# Mutating a nanobody against Thermanaerovibrio acylphosphatase

The target is acylphosphatase from Thermanaerovibrio.

Target sequence: MTLSCGDEKVALRVLVRGRVQGVGFRHFVHMKAAELGLSGFVRNVGEDQVEALLVGPRSAVEAAVEATSRGPRWSRVDQLSTQPVPLEACEDGPFRVLTSI

Starting nanobody, numbered sequentially along the chain: QVQLQESGGGLVQAGGSLRLSCAASGQTFSIKTMGWFRQAPGKEREFVALIDWDRGIRYYADSVQGRFTISRDNAETTVYLQMNSLKPEDTAVYYCAAARRRVRFYSDELDYWGQGTQVTVSS

Co-folded model of the target and the binder:
Amino acid sequence: MTLSCGDEKVALRVLVRGRVQGVGFRHFVHMKAAELGLSGFVRNVGEDQVEALLVGPRSAVEAAVEATSRGPRWSRVDQLSTQPVPLEACEDGPFRVLTSI
Amino acid sequence: QVQLQESGGGLVQAGGSLRLSCAASGQTFSIKTMGWFRQAPGKEREFVALIDWDRGIRYYADSVQGRFTISRDNAETTVYLQMNSLKPEDTAVYYCAAARRRVRFYSDELDYWGQGTQVTVSS
Repeated sequence: MTLSCGDEKVALRVLVRGRVQGVGFRHFVHMKAAELGLSGFVRNVGEDQVEALLVGPRSAVEAAVEATSRGPRWSRVDQLSTQPVPLEACEDGPFRVLTSI
Repeated sequence: QVQLQESGGGLVQAGGSLRLSCAASGQTFSIKTMGWFRQAPGKEREFVALIDWDRGIRYYADSVQGRFTISRDNAETTVYLQMNSLKPEDTAVYYCAAARRRVRFYSDELDYWGQGTQVTVSS
């Protein structure tokens, strides 16, 4: 029995606050998540937040969080919080951009 | 080699505040991530807050967002955790932790650990 040690599949909900809407932030997260092979979603929340669910290998999820913390040009990330999500609550599939809430 | 020393834990009533401090010494130039984890009895050590040292970006567990504030003193490689609106579920041993790589939220990825400081929040 072989397991991929150190790169277990995880799911992490990320909430970003700052100048993160109207600056291409959701597109940036989408492209990075696709590049890293992640499932999940990204969407705007309220007037100054972006929410993402990042599902995949731990190393890829952490890389996506790091990229998200930098954001695209013209963005400013003021706060970033995370919450682990049970994998049972997540579905596989391509990373998606969801409607704002 | 890096050594971490916490201080500031104690007993406080629910709704109260505490401030934790952690000073790093030794080869501190290698630190890229520094912050706090906690472990309640019978539970796994969990992420609380971290600072990306070079960029100053702060990361929080959702459970403490808005109540806890992490900050730093670059000159002395020291981080602080201001804990406000404490709840009984915040009761835990709080560990200062640091890593040579950025953005590490899982305890097995941190390179250096303090001895821990007990925070007890009574109802």

All structures and effects on binding described here are computed predictions, not laboratory measurements.

## Trial 1: W53F, I57V, E109N

With W53F, I57V and E109N, the binder ranks far lower than the starting design, which remains the running best. In CDR2, W53 has no steady contact with the target, while I57 rests against target S69. In CDR3, E109 forms a salt bridge with target R58 but also lies near the like-charged target E62.

Valine shortens the side chain at 57, and asparagine removes both the attraction and the repulsion at 109. The variant has no reliable placement on the target, so it is unclear which loss matters.

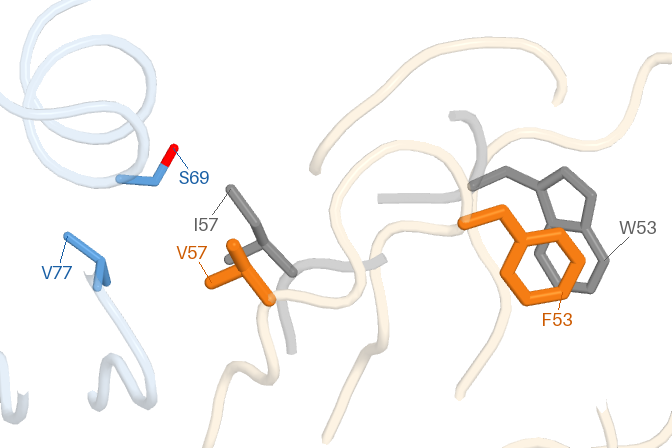
Binder mutations I57V and W53F with target S69 and V77, showing old side chains in gray, new ones in orange and target residues in blue. Dashes in these pictures mark polar contacts in a single prediction; the description keeps to bonds found in a majority of the models.

## Trial 2: T33A, V103P, E109N

Combining T33A, V103P and E109N gives a design that ranks much lower than the running best. Binder T33, in CDR1, makes no lasting target contact, whereas V103 in CDR3 lies against E66 on a target helix. Proline restricts the backbone and removes its amide hydrogen, which could reshape the loop. No dependable complex emerges, and the proline's effect cannot be separated from those of the other mutations.

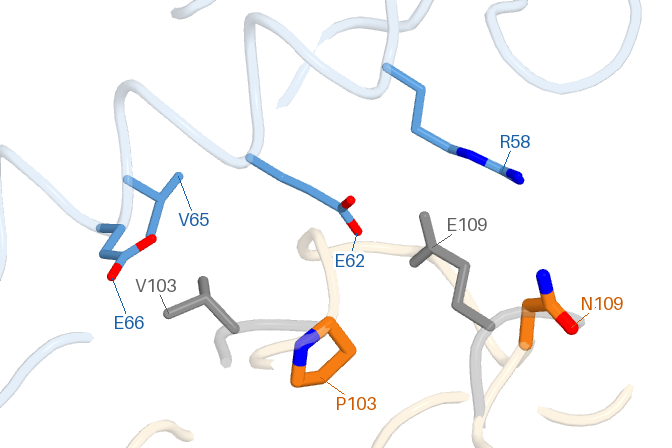
E109N and V103P, overlaid on the earlier design's pose, with target R58, E62, V65 and E66.

## Trial 3: Y59W, R104N, Y106R

The variant carrying Y59W, R104N and Y106R ranks far lower and is dropped. In the running best, binder Y59 sits against target V65, S69 and L80 and hydrogen-bonds to S69. Binder R104 pairs with the charge of target E62, and binder Y106 leans on target R58 and E62.

Tryptophan is bulkier and lacks the hydroxyl, asparagine cannot form the salt bridge, and arginine at 106 would bring positive charge near target R58. Any of these might explain why the binding position becomes uncertain.

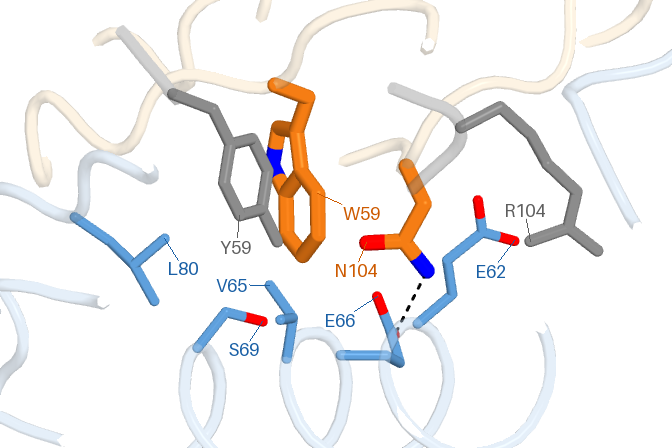
Y59W and R104N beside target E62, V65, E66, S69 and L80.

## Trial 4: R58T, R104A

Binder mutations R58T and R104A together rank much lower, so the starting design stays. The binder's own R58, in CDR2, only grazes target L80, while alanine at 104 gives up the salt bridge to target E62. Losing that charge pair is a tempting explanation, but the variant yields no trustworthy complex and neither mutation is tested alone.

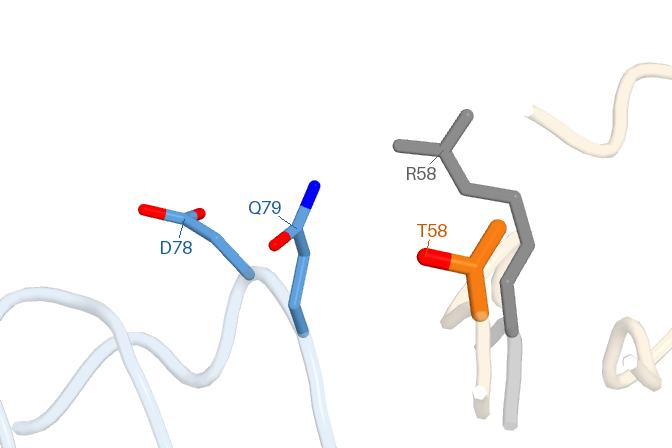
Binder R58T with target D78 and Q79.

## Trial 5: Y59M, R102K, F105Y

Y59M, R102K and F105Y send the design far lower in the ranking, and none is kept. Methionine lacks the ring and hydroxyl that binder Y59 presents to the target. Lysine keeps the charge with which binder R102 pairs with target E66, but offers different hydrogen-bond geometry. Binder F105 touches target V65 and hydrogen-bonds through its backbone to target E62, so tyrosine may push a polar group into nonpolar surroundings. With no settled pose, these explanations remain inferences.

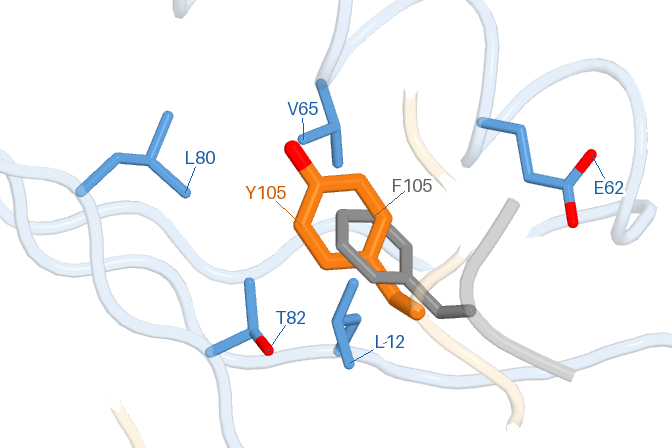
F105Y among target L12, E62, V65, L80 and T82.

## Trial 6: R104A, F105L

With R104A and F105L, the design ranks far higher and becomes the running best. Binder A104 only brushes target E62, where arginine makes a salt bridge. L105 keeps the backbone hydrogen bond to E62 but not the packing against target V65. Elsewhere, binder Y60 gains contact with target Q79 and binder V103 with target E62, while binder Q65 loses its hydrogen bond to target Q79.

These contacts do not readily explain so large a gain, though they show that the salt bridge at 104 is dispensable here. Because R104A also appears in trial 4, leucine may be the helpful change, but that trial carries R58T too and does not isolate it.

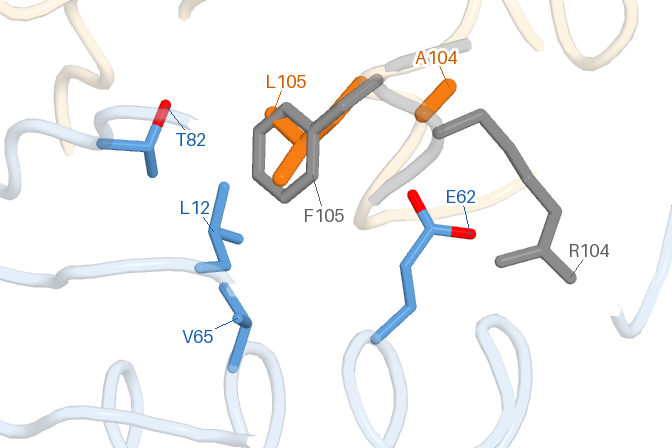
F105L and R104A with target L12, E62, V65 and T82.

## Trial 7: R55F, R102G

Adding R55F and R102G produces a variant that ranks far lower than the new running best. Binder R55 lies along target R70 and hydrogen-bonds to its backbone, and binder R102 packs and forms a salt bridge with target E66. Both arginines sit near the positive charge of R70.

The mutations remove that repulsion along with the polar side-chain interactions, and glycine may also loosen CDR3. The variant cannot be placed with confidence, which suggests that any electrostatic relief is outweighed.

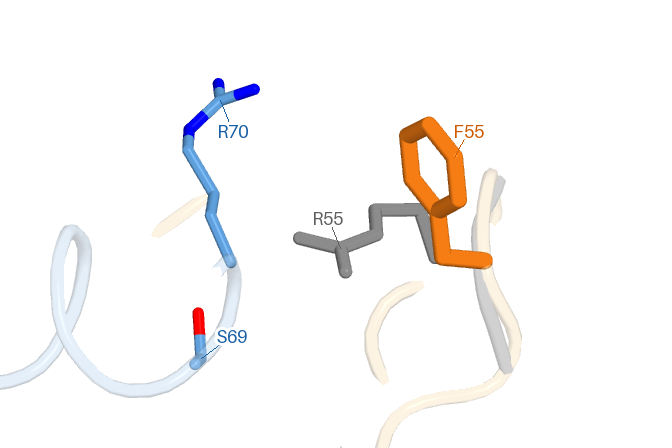
R55F, superimposed on the earlier design's pose, with target S69 and R70.

## Trial 8: R58T, D108S, E109S

The combination of binder R58T, D108S and E109S ranks higher and is carried forward as the running best. T58 keeps the main-chain hydrogen bond to target L80 and adds one to target D78, extending the pairing along a target strand. Threonine's preference for extended backbones may suit this arrangement.

Both serines give up salt bridges to target R58, which S108 now barely reaches. However, S109 hydrogen-bonds to target E62, replacing a like-charge encounter. Binder Q65 regains its hydrogen bond to target Q79, and binder L105 and Y106 settle against target V10 or V65, the leucine on V65 and the tyrosine on V10. No single mutation can take the credit. The running best now holds both mutations from trial 4, so their effect evidently depends on context.

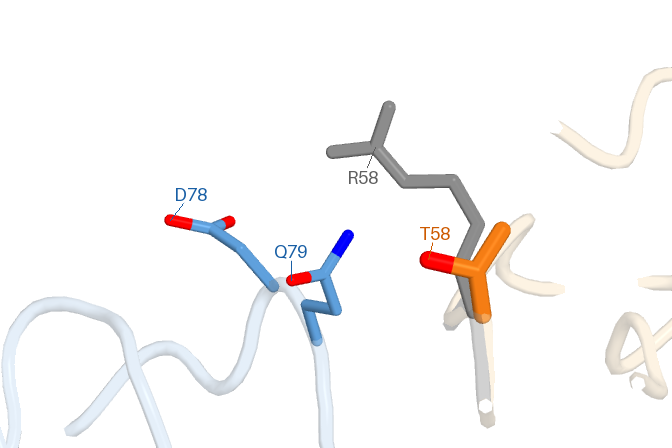
Binder R58T alongside target D78 and Q79.

## Trial 9: Y59Q, S108R

Y59Q paired with S108R ranks much lower, leaving the running best unchanged. Glutamine can form hydrogen bonds, but it lacks the broad ring that binder Y59 lays against target V65 and L80. At 108, a small residue at the edge of target R58 becomes a long one of the same charge. Lost packing and repulsion are both plausible, although no reliable pose is available to distinguish them.

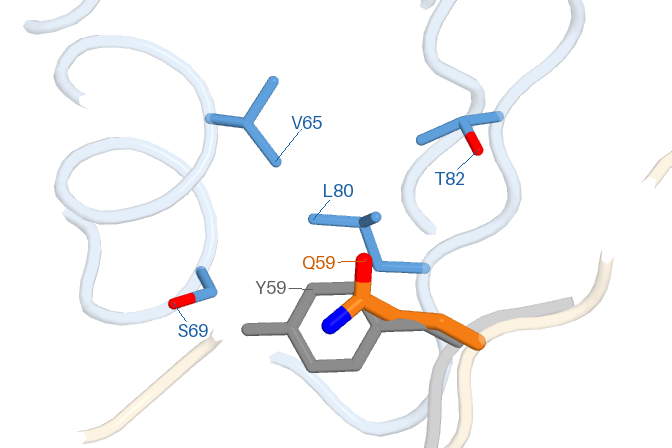
Y59Q with target V65, S69, L80 and T82.

## Trial 10: Y59P, R102I, S108M

After Y59P, R102I and S108M, the design ranks far lower and is set aside. Proline removes the tyrosine ring and its hydrogen bond to target S69. It also falls between binder T58 and Y60, whose backbones pair with the target strand, and could distort that pairing. Isoleucine takes away a positive charge beside target E66, and methionine adds bulk near target R58. Where this variant would sit is unresolved.

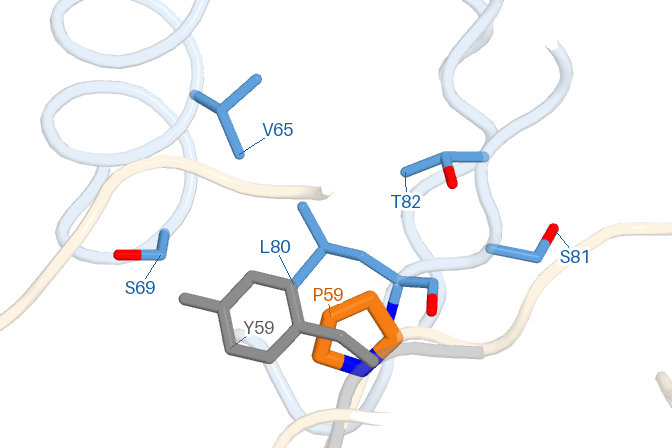
Y59P, laid onto the earlier design's pose, with target V65, S69, L80, S81 and T82.

## Trial 11: R55D, R101N, S109N

A design with R55D, R101N and S109N ranks much lower than the running best. By this stage binder R55 only skims target S69 and R70, while binder R101 forms a salt bridge with target E62 and S109 hydrogen-bonds to the same glutamate. The asparagines therefore alter partners of E62, which may be why no convincing complex forms. Aspartate at 55 might be expected to attract target R70, but it does not rescue this combination.

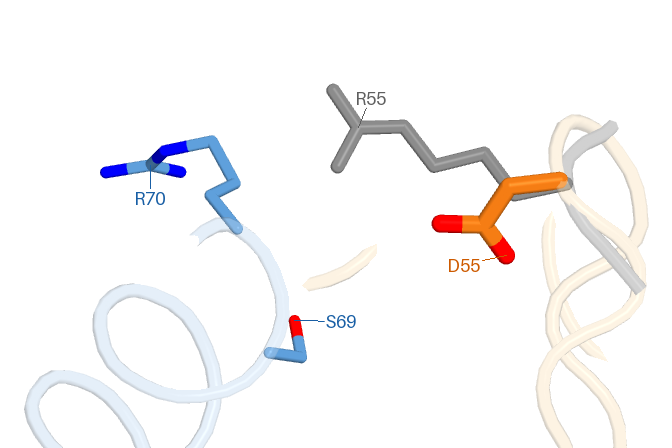
R55D, overlaid on the earlier design's pose, near target S69 and R70.

## Trial 12: R55I, R102N, L105N

R55I, R102N and L105N together rank far lower and are discarded. Binder R55 has only glancing contacts to lose, but R102 rests on target E66 and L105 on target V65. Asparagine at 105 could in principle keep the backbone hydrogen bond to target E62, yet its polar amide seems a poor substitute for leucine against a valine. The predicted pose is too uncertain to show new contacts.

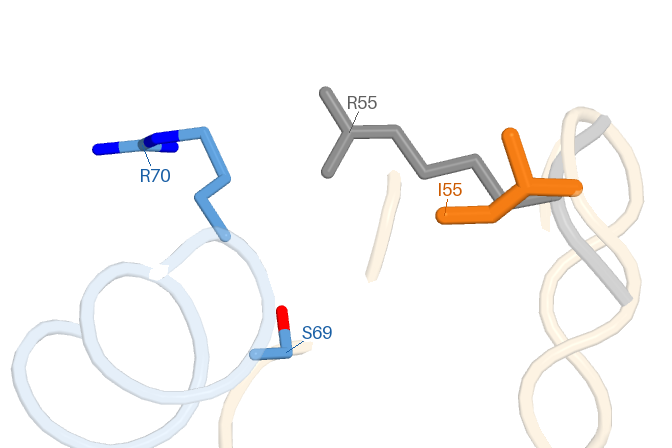
R55I, placed on the earlier design's pose, with target S69 and R70.

## Trial 13: V103A, A104R, L105Y

Mutating consecutive CDR3 residues with V103A, A104R and L105Y leaves the design ranked far lower, and the running best stands. Alanine trims the side chain that binder V103 sets against target V65 and E66. Arginine returns at 104, where it could again reach target E62, yet no dependable pose results. Tyrosine at 105 accompanies a large drop as it does in trial 5, hinting at a poor fit beside target V65, though both trials include other mutations.

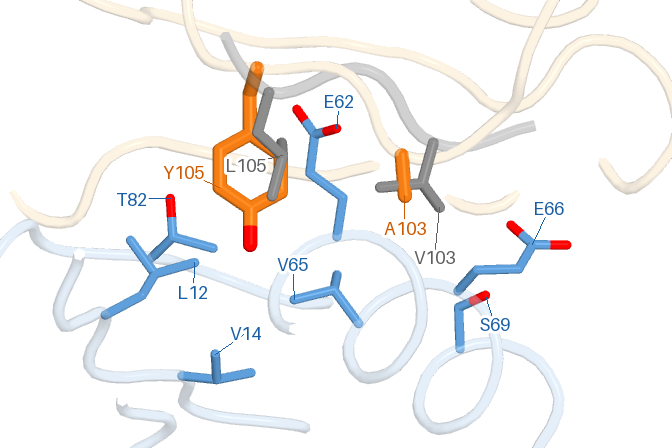
L105Y and V103A with target L12, V14, E62, V65, E66, S69 and T82.

## Trial 14: L105N, S109F

The L105N and S109F variant ranks much lower and is not retained. Asparagine again replaces the nonpolar side chain on target V65. Phenylalanine at 109 cannot supply serine's hydrogen bond to target E62 and would put a large hydrophobic ring near that charge. Both look chemically mismatched, but the variant has no well-defined position from which to judge either.

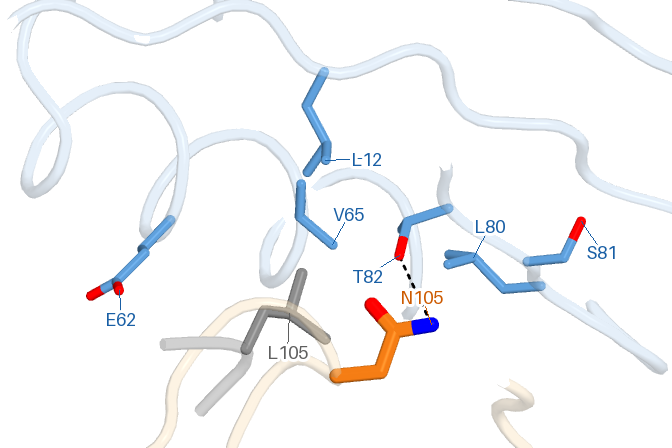
L105N among target L12, E62, V65, L80, S81 and T82.

## Trial 15: I57T, T58R, S109E

Introducing I57T, T58R and S109E makes the binder rank far lower than the running best. T57 trades packing on target S69 for a hydrogen bond to the backbone of target V77. Binder R58 keeps the main-chain pairing with target L80 but loses it with D78, and E109 sets a negative charge near target E62 in place of a hydrogen bond.

Binder Y59 also loses contact with target V65, while Y106 loses its packing on target V10 and its backbone hydrogen bond to target E62. Two of these mutations reverse changes from trial 8, which supports the value of T58 and S109, although I57T may share in the drop.

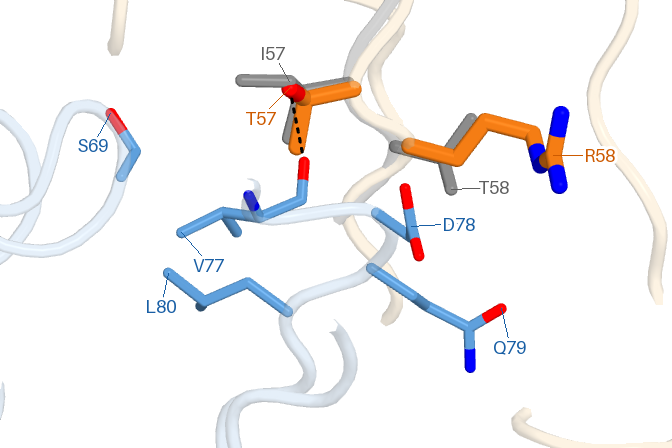
I57T and T58R with target S69, V77, D78, Q79 and L80.

## Trial 16: T33S, A99N, L110V

With T33S, A99N and L110V, the design ranks higher and takes over as the running best. None of these binder positions, 33 in CDR1 or 99 and 110 in CDR3, holds a steady target contact before or after. The only contact gained is binder R55 resting against target R70. The mutations may adjust how the loops are supported, but the contacts alone do not explain the improvement.

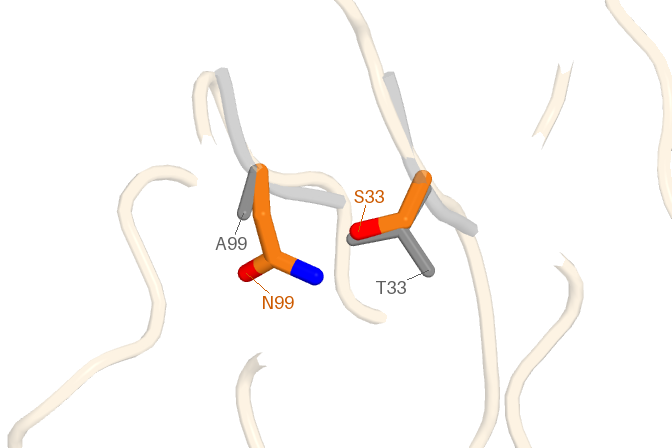
Binder T33S and A99N, with no target residue near enough to be drawn.

## The resulting design

The design from trial 16 is the overall best. It carries T33S, R58T, A99N, R104A, F105L, D108S, E109S and L110V, ranks far higher than the start, and has a confidently predicted interface.

Final sequence: QVQLQESGGGLVQAGGSLRLSCAASGQTFSIKSMGWFRQAPGKEREFVALIDWDRGITYYADSVQGRFTISRDNAETTVYLQMNSLKPEDTAVYYCAANRRRVALYSSSVDYWGQGTQVTVSS

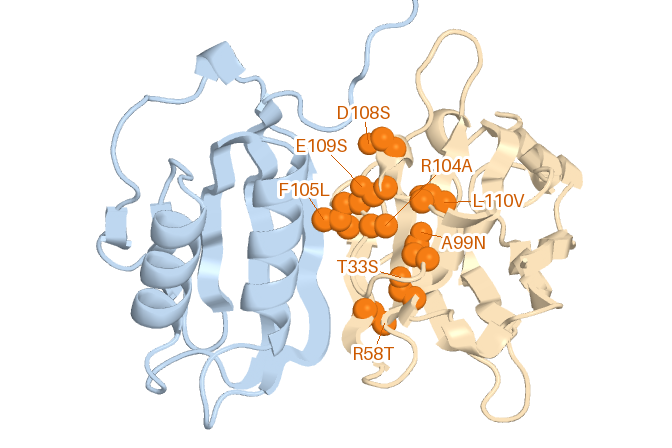
The whole final complex, with the target in pale blue, the binder in pale orange and side chains that differ from the start as orange spheres.

## What this target wants from a binder

The predictions favor a binder that pairs its backbone with the target strand from D78 to T82, here through binder T58 and the framework residues Y60 and D62, with binder Q65 hydrogen-bonding to target Q79. Within that stretch, they favor threonine at 58 and tyrosine at 59, whose ring covers target V65 and L80 while its hydroxyl can bond to S69. Binder I57 and R55 add packing on target S69 and R70.

Against the target helix, the favored CDR3 sets aliphatic V103 and L105 on target V65, and aromatic Y106 on target V10, R58 and E62. The backbones of binder 105 and 106 hydrogen-bond to E62. Small polar serines at 108 and 109 bond to target R58 and E62 respectively, and the starting salt bridges from binder 104, 108 and 109 are not needed for better predicted binding.

The predictions disfavor every tested combination that replaces binder R55, I57, Y59, R102 or V103, even though R102 has no steady contact in the final complex. They also disfavor those with tyrosine or asparagine at 105, a long side chain at 108, or asparagine, phenylalanine or a restored glutamate at 109. Because these mutations come in groups, each is a caution rather than an isolated effect. Overall, the predictions favor preserving the strand pairing, keeping nonpolar surfaces on target V65, and offering target E62 hydrogen bonds while avoiding nearby negative charge.